# Side-chain preferences of a minibinder against a plasmid stabilization protein

The surface the binder covers consists of the edge of a β-strand, two helices and the loop between them, on a plasmid stabilization protein from an unclassified Planctomycetota bacterium. The binder, a 92-residue miniprotein, lays its own β-sheet across this patch. Structures and effects on binding all come from a prediction model's assessment of the interface, and none is measured.

Target sequence: MTFYKIVIKPGAERDLKGIDMAVLPRIAGAIDGLASNPRSTNTQKIKGSAEDYRLRVGSYRILYKIYEKEKVVDVFAIKHRREAYR

Starting binder: MKYEIEKLTAFRVESDGKEYYLFILFLYKETDNGKQYYAFLVEFSADGKFEIINVGKKDANGDEVKFSPDDVTPEEKELAKEFAELALKKLQ

Modelled complex:
């Protein structure tokens, strides 16, 4: 079994600090799950990018990159669905 | 009455070549009306400074209760720090 190291980038950290604490458990669990399965059925590769992925969690989207050689998942943003259309 | 860990999540944060940890700590305690649930968002800075960034609280019915970092007791703060330190050792 391959585990990936999860790294939170400054943008995602800022986003986490602003998330409603009622939603935070679900978001945290989803991020943690990326360590063992960064390409689940709820994951979508972002068009026009070789490394960018999006994981849907309710009304939120977790945006991340997979660095396969290094076994690292860089979480760079956590956005509410409405913010993502811009 | 004492606090029990429901879940602890730790994330490595990288910024400007510095590494530090963000801990998300989910606790509960038993009360006469059932369990009360707490969430703490906690950060250890690169210089070893411990900080509670945000908090949340739910009563036994699952309803949000007004709760801010200023409402955290010294006991709760020390408990959050202890759990975060233990998690940090496992990450290193």

Each mutant carries one or more swaps in the binder and is compared with the template, the best design up to that point.

## The first strand and its surroundings

S15->Q + K58->R leaves predicted binding about the same, and the template stays. The binder's Q15 and R58 settle against target P10 and A22, which the old side chains only graze, but the closer contact brings no evident benefit.

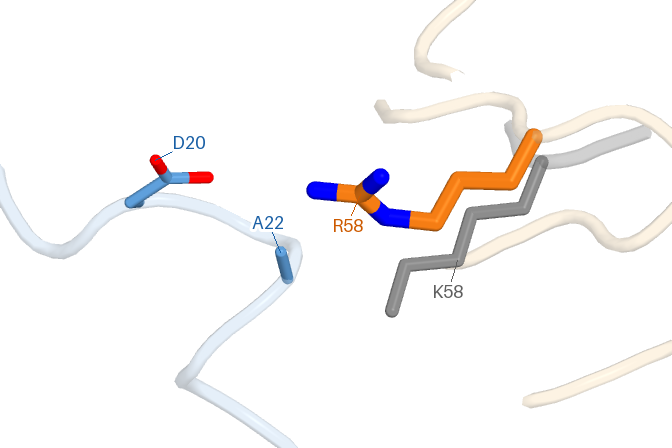
K58->R beside target D20 and A22, with the old side chain in gray, the new one in orange and target residues in blue. Dashes in these pictures mark polar contacts in a single prediction; the description keeps to bonds found in a majority of the models.

F11->K + R12->Q + V13->L is a poorer predicted binder and is set aside. The model finds no reliable placement for it. In the template, F11 lies against target I8, A28 and I31, so a charged lysine in this nonpolar pocket is a plausible cause, though the swaps are not separated.

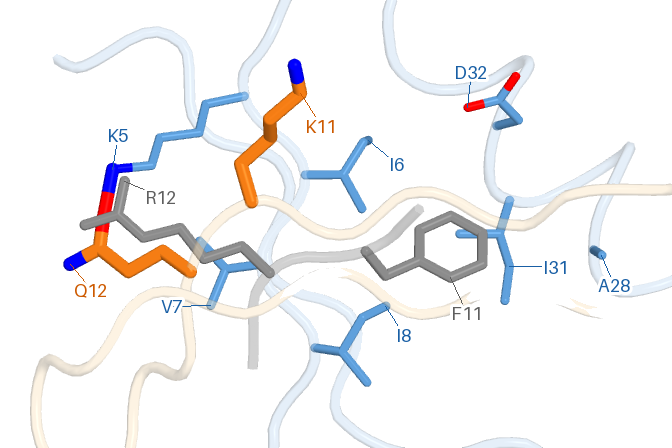
R12->Q and F11->K, with target K5 to I8, A28, I31 and D32.

T9->S + L22->I + F23->R is much less likely to bind, by the model, and is dropped. Its docking is uncertain, and the old contacts explain little: T9 and L22 only brush the target, and F23 has no stable contact. Arginine at 23 might disturb the binder's own fold.

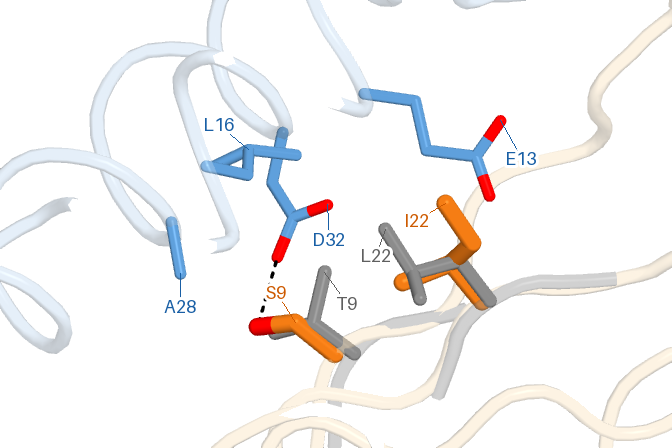
T9->S and L22->I near target E13, L16, A28 and D32.

K7->Q + F11->W + A39->T gives a predicted gain and becomes the template. W11 keeps the phenylalanine's partners, reaches target I6 and L16 as well, and hydrogen-bonds to target D32, as suits a large ring system bearing an NH group. The binder's Q7 hydrogen-bonds to the backbone of target P25, while T39 rests on target M21 and P25. Any of the three may contribute.

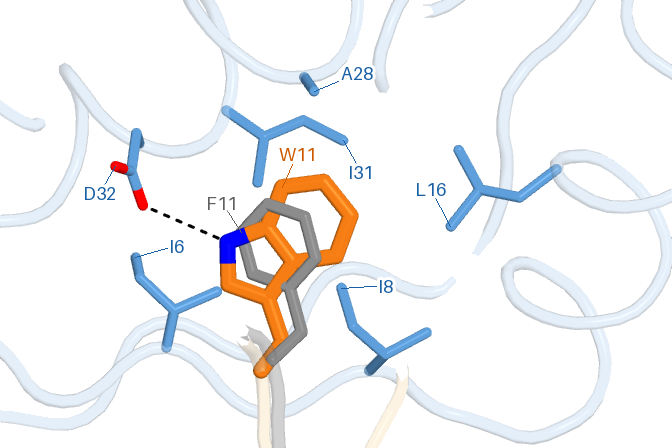
F11->W among target I6, I8, L16, A28, I31 and D32.

With V13->S + G56->D + E64->A, the modelled interaction gets much weaker, and the template is retained. S13 trades valine's packing on target I8 and E13 for hydrogen bonds, D56 presses a charge against target M21, and A64 gives up contact with target A22. The binder's Q7 also loses its hold on target P25. The new polar bonds seem a poor substitute for the lost packing.

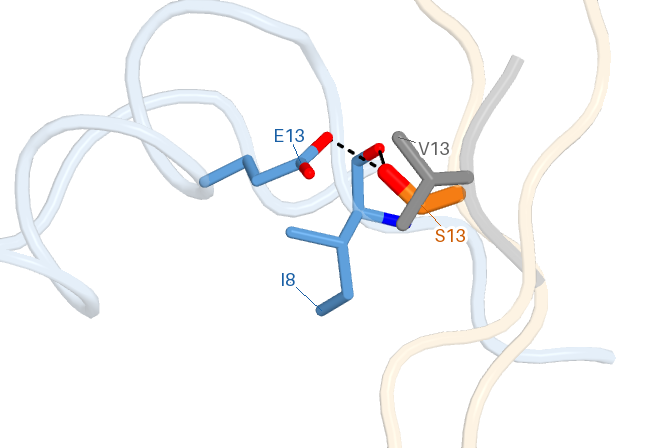
V13->S beside target I8 and E13.

Q7->F + V13->W + L22->E brings a large predicted loss and is discarded. No dependable arrangement of the complex emerges. Phenylalanine cannot make Q7's hydrogen bond, tryptophan may overfill the valine's space, and glutamate puts a charge where leucine meets target L16.

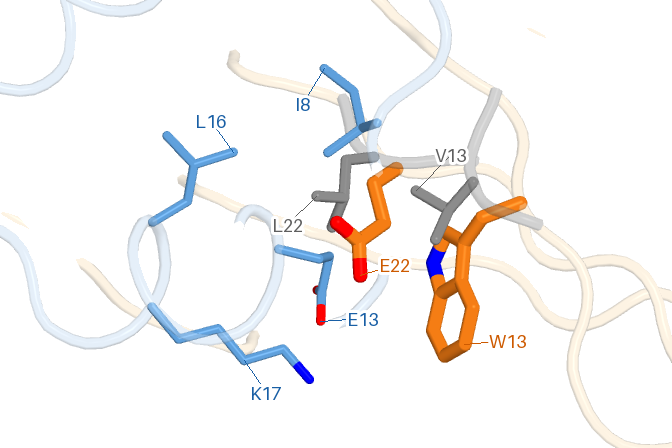
V13->W and L22->E near target I8, E13, L16 and K17.

Q7->K + L22->I is predicted to impair binding and is not kept. Restoring lysine removes the hydrogen bond to target P25, while the binder's position 22 shifts from target L16 to E13. The binder's I24 and T39 also lose contact with target A28 and P25, which suggests a looser seat on that helix.

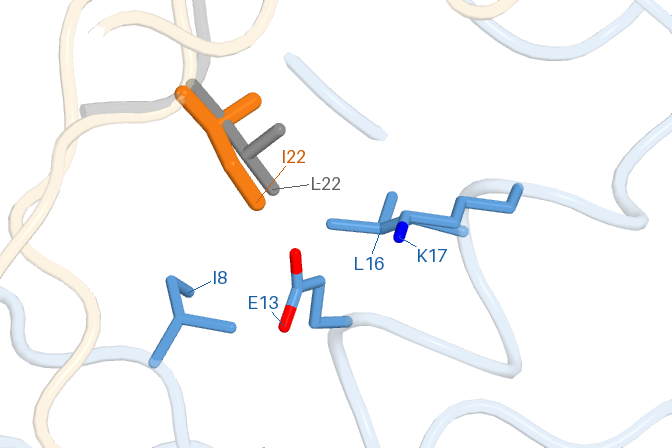
L22->I with target I8, E13, L16 and K17.

T9->S is more likely to bind, by the model, and is carried forward. Threonine packs against target A28 and D32, whereas serine hydrogen-bonds to D32, perhaps because its hydroxyl turns more freely without the methyl group. Since this swap helps alone, the earlier loss with T9->S + L22->I + F23->R probably stems from its companions.

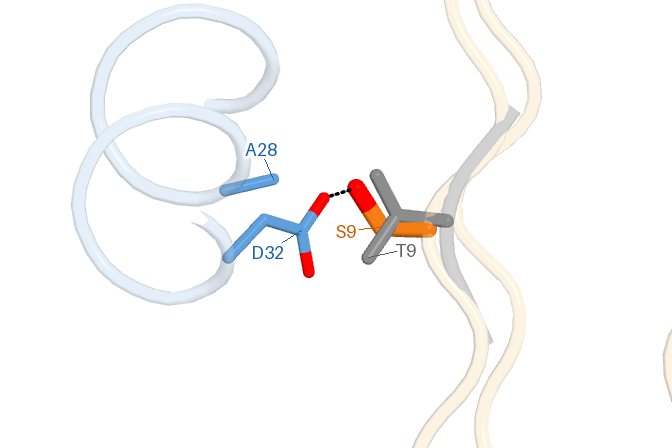
T9->S next to target A28 and D32.

## The sheet face and the target's loop

I24->D + K58->I is a far poorer predicted binder, so the template stands. The model cannot position it with confidence. The binder's I24 lies on target L24 and A28, where an aspartate would probably be shielded from water with no partner for its charge.

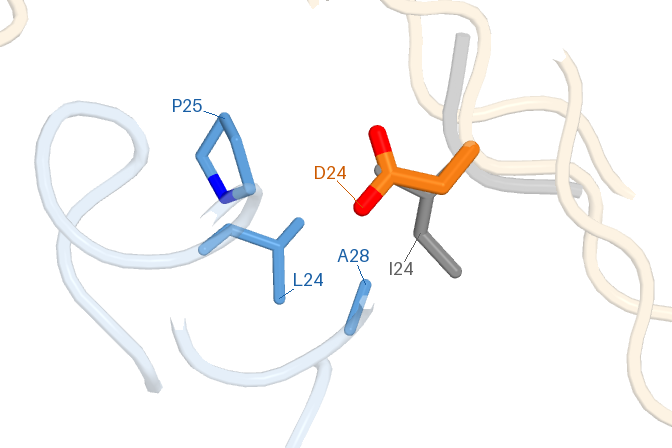
I24->D, laid onto the template's pose, with target L24, P25 and A28.

S15->A + K58->V makes no appreciable predicted difference and is not adopted. The binder's A15 touches target P10, and V58 meets target A22 as the lysine does. Both positions appear tolerant.

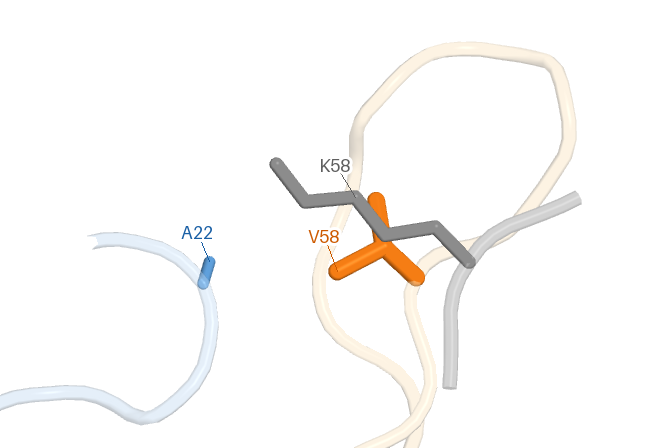
K58->V against target A22.

R12->Q + L22->I + F26->W is predicted to improve binding and becomes the template. Glutamine preserves the backbone pairing with target I8 and adds a hydrogen bond to target K5, a lysine better matched by a neutral amide than by a positive arginine. The binder's I22 makes only glancing contacts, and W26 covers target P25 as the phenylalanine does. The new bond is the most visible change, but its share is not isolated.

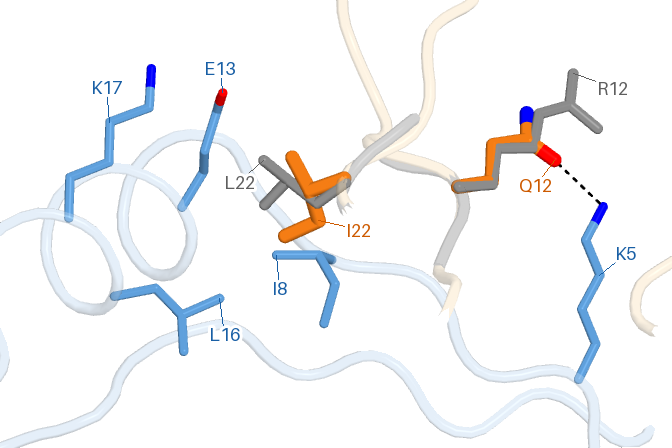
R12->Q and L22->I, with target K5, I8, E13, L16 and K17.

E43->D + K58->F produces a predicted loss and is left behind. D43 keeps the salt bridge to target K17, and F58 spreads over target M21 and A22, but the binder's E14 and E64 lose their packing on target V7 and A22. A shorter acid or a bulkier ring could shift the sheet, and the contacts do not say which is responsible.

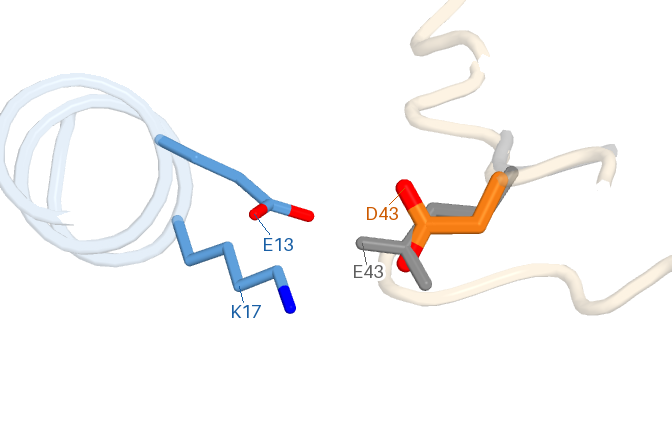
E43->D beside target E13 and K17.

With K58->I + L86->E, the modelled interaction gets stronger, and this mutant takes over as the template. I58 still meets target A22, and E86, on the binder's helix, has no lasting target contact. Nearby, the binder's T39 gains a hydrogen bond to the backbone of target M21 and packing on target L24, while E64 moves from target A22 to M21. The loop seems better seated, though neither swap can be credited alone.

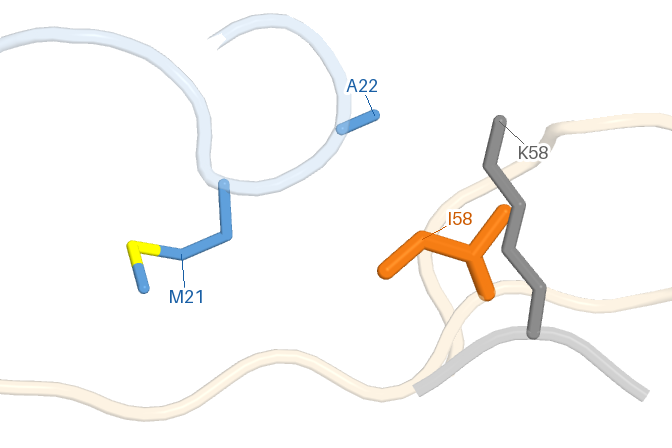
K58->I beside target M21 and A22.

G56->L is less likely to bind, by the model, and the glycine stays. Leucine touches target M21 and A22, but the binder's T39 loses its hydrogen bond to M21 and its packing on target L24, and I58 parts from A22. A side chain here appears to wedge the loop away from more useful partners.

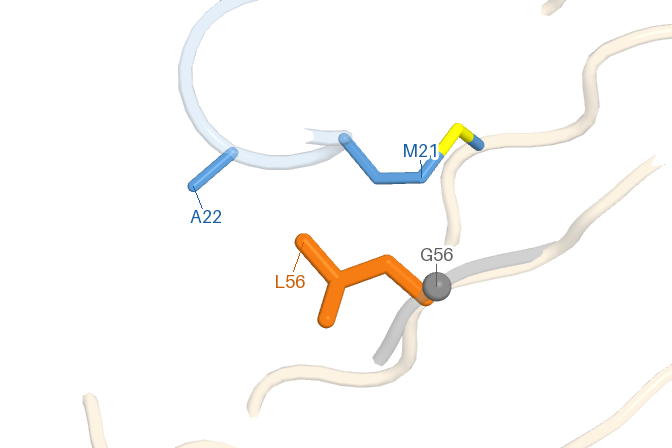
G56->L against target M21 and A22.

## Around the target's first helix and strand

Y20->Q + V42->A is an equally good predicted binder, near enough, and the template is unchanged. Glutamine keeps the hydrogen bond to target E13 without the ring's packing, suggesting that the ring is dispensable. The binder's position 42 makes no sustained target contact in either form.

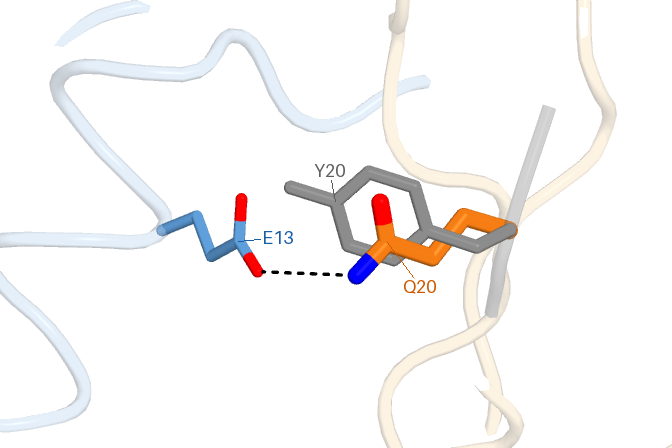
Y20->Q beside target E13.

V13->H + Y20->N + L41->G is predicted to impair binding severely and is rejected. H13 replaces packing on target I8 with a hydrogen bond to its backbone, the shorter N20 no longer reaches target E13, and G41 leaves target K17 and L24 uncovered. The binder's E43 salt bridge and T39 hydrogen bond also vanish, and new contacts along the target's strand evidently fail to compensate.

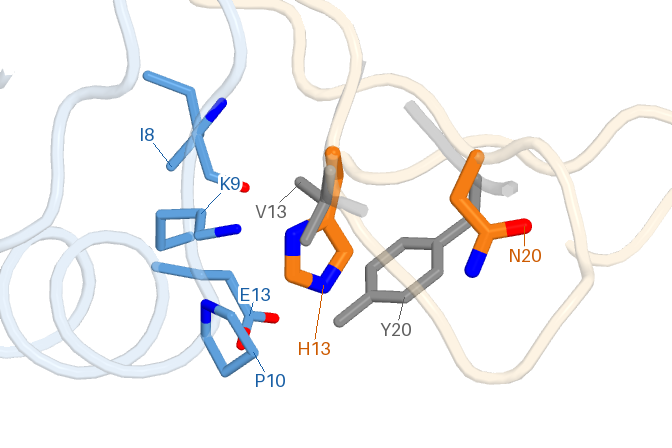
V13->H and Y20->N, with target I8, K9, P10 and E13.

Q7->Y + Q12->V + G56->V ends in a large predicted loss, and the template holds. Y7 leaves the backbone of target P25 for target A28, G29 and D32. V12 keeps the strand pairing and touches target V7, but cannot hydrogen-bond to target K5. V56 meets target M21 as the binder's T39 loses its bond there, echoing the leucine mutant.

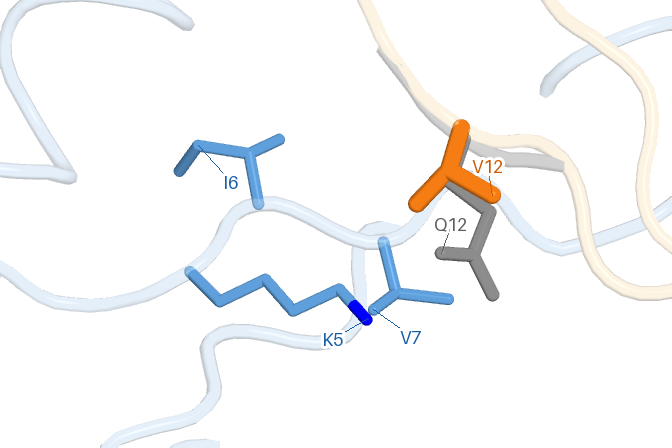
Q12->V beside target K5, I6 and V7.

## The interface as a whole

The best design is the template established by K58->I + L86->E. It is a far better predicted binder than the start, with a confidently modelled interface, and carries K7->Q + T9->S + F11->W + R12->Q + L22->I + F26->W + A39->T + K58->I + L86->E.

Final binder: MKYEIEQLSAWQVESDGKEYYIFILWLYKETDNGKQYYTFLVEFSADGKFEIINVGKIDANGDEVKFSPDDVTPEEKELAKEFAEEALKKLQ

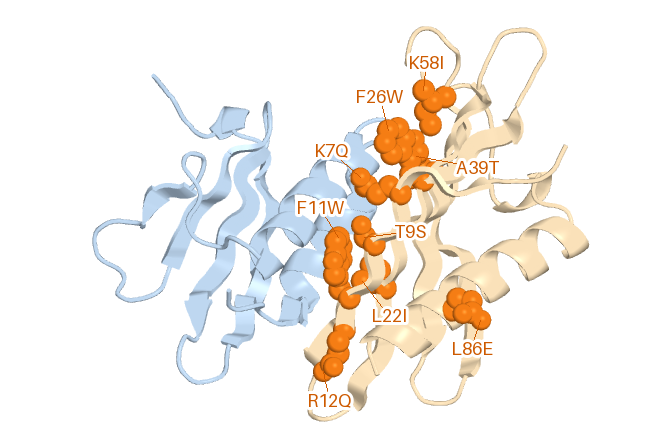
The final complex, with the target in pale blue, the binder in pale orange and side chains that differ from the start as orange spheres.

The predictions favor a binder strand that pairs with the backbone of target I8 through positions 12 and 14, with tryptophan at 11 filling the nonpolar pocket and reaching target D32. Binder V13, I24 and L41 supply aliphatic packing, and an aromatic ring at 26 covers target P25.

Around this core, the model prefers well-placed hydrogen bonds: binder S9 to target D32, Q7 and T39 to the backbone of target P25 and M21, Q12 to target K5, and tyrosine or glutamine at 20 to target E13. Binder E43 pairs with target K17. Position 15 is permissive, and 58 accepts several side chains, with isoleucine in the best design.

The predictions argue against a side chain at binder position 56 and, less firmly because these swaps come in combination, against charges at 11, 22, 23 or 24, polar or bulky residues at 13, and stripping the side chain from 41. Added contact is unlikely to help when it displaces the packing and hydrogen bonds already in place.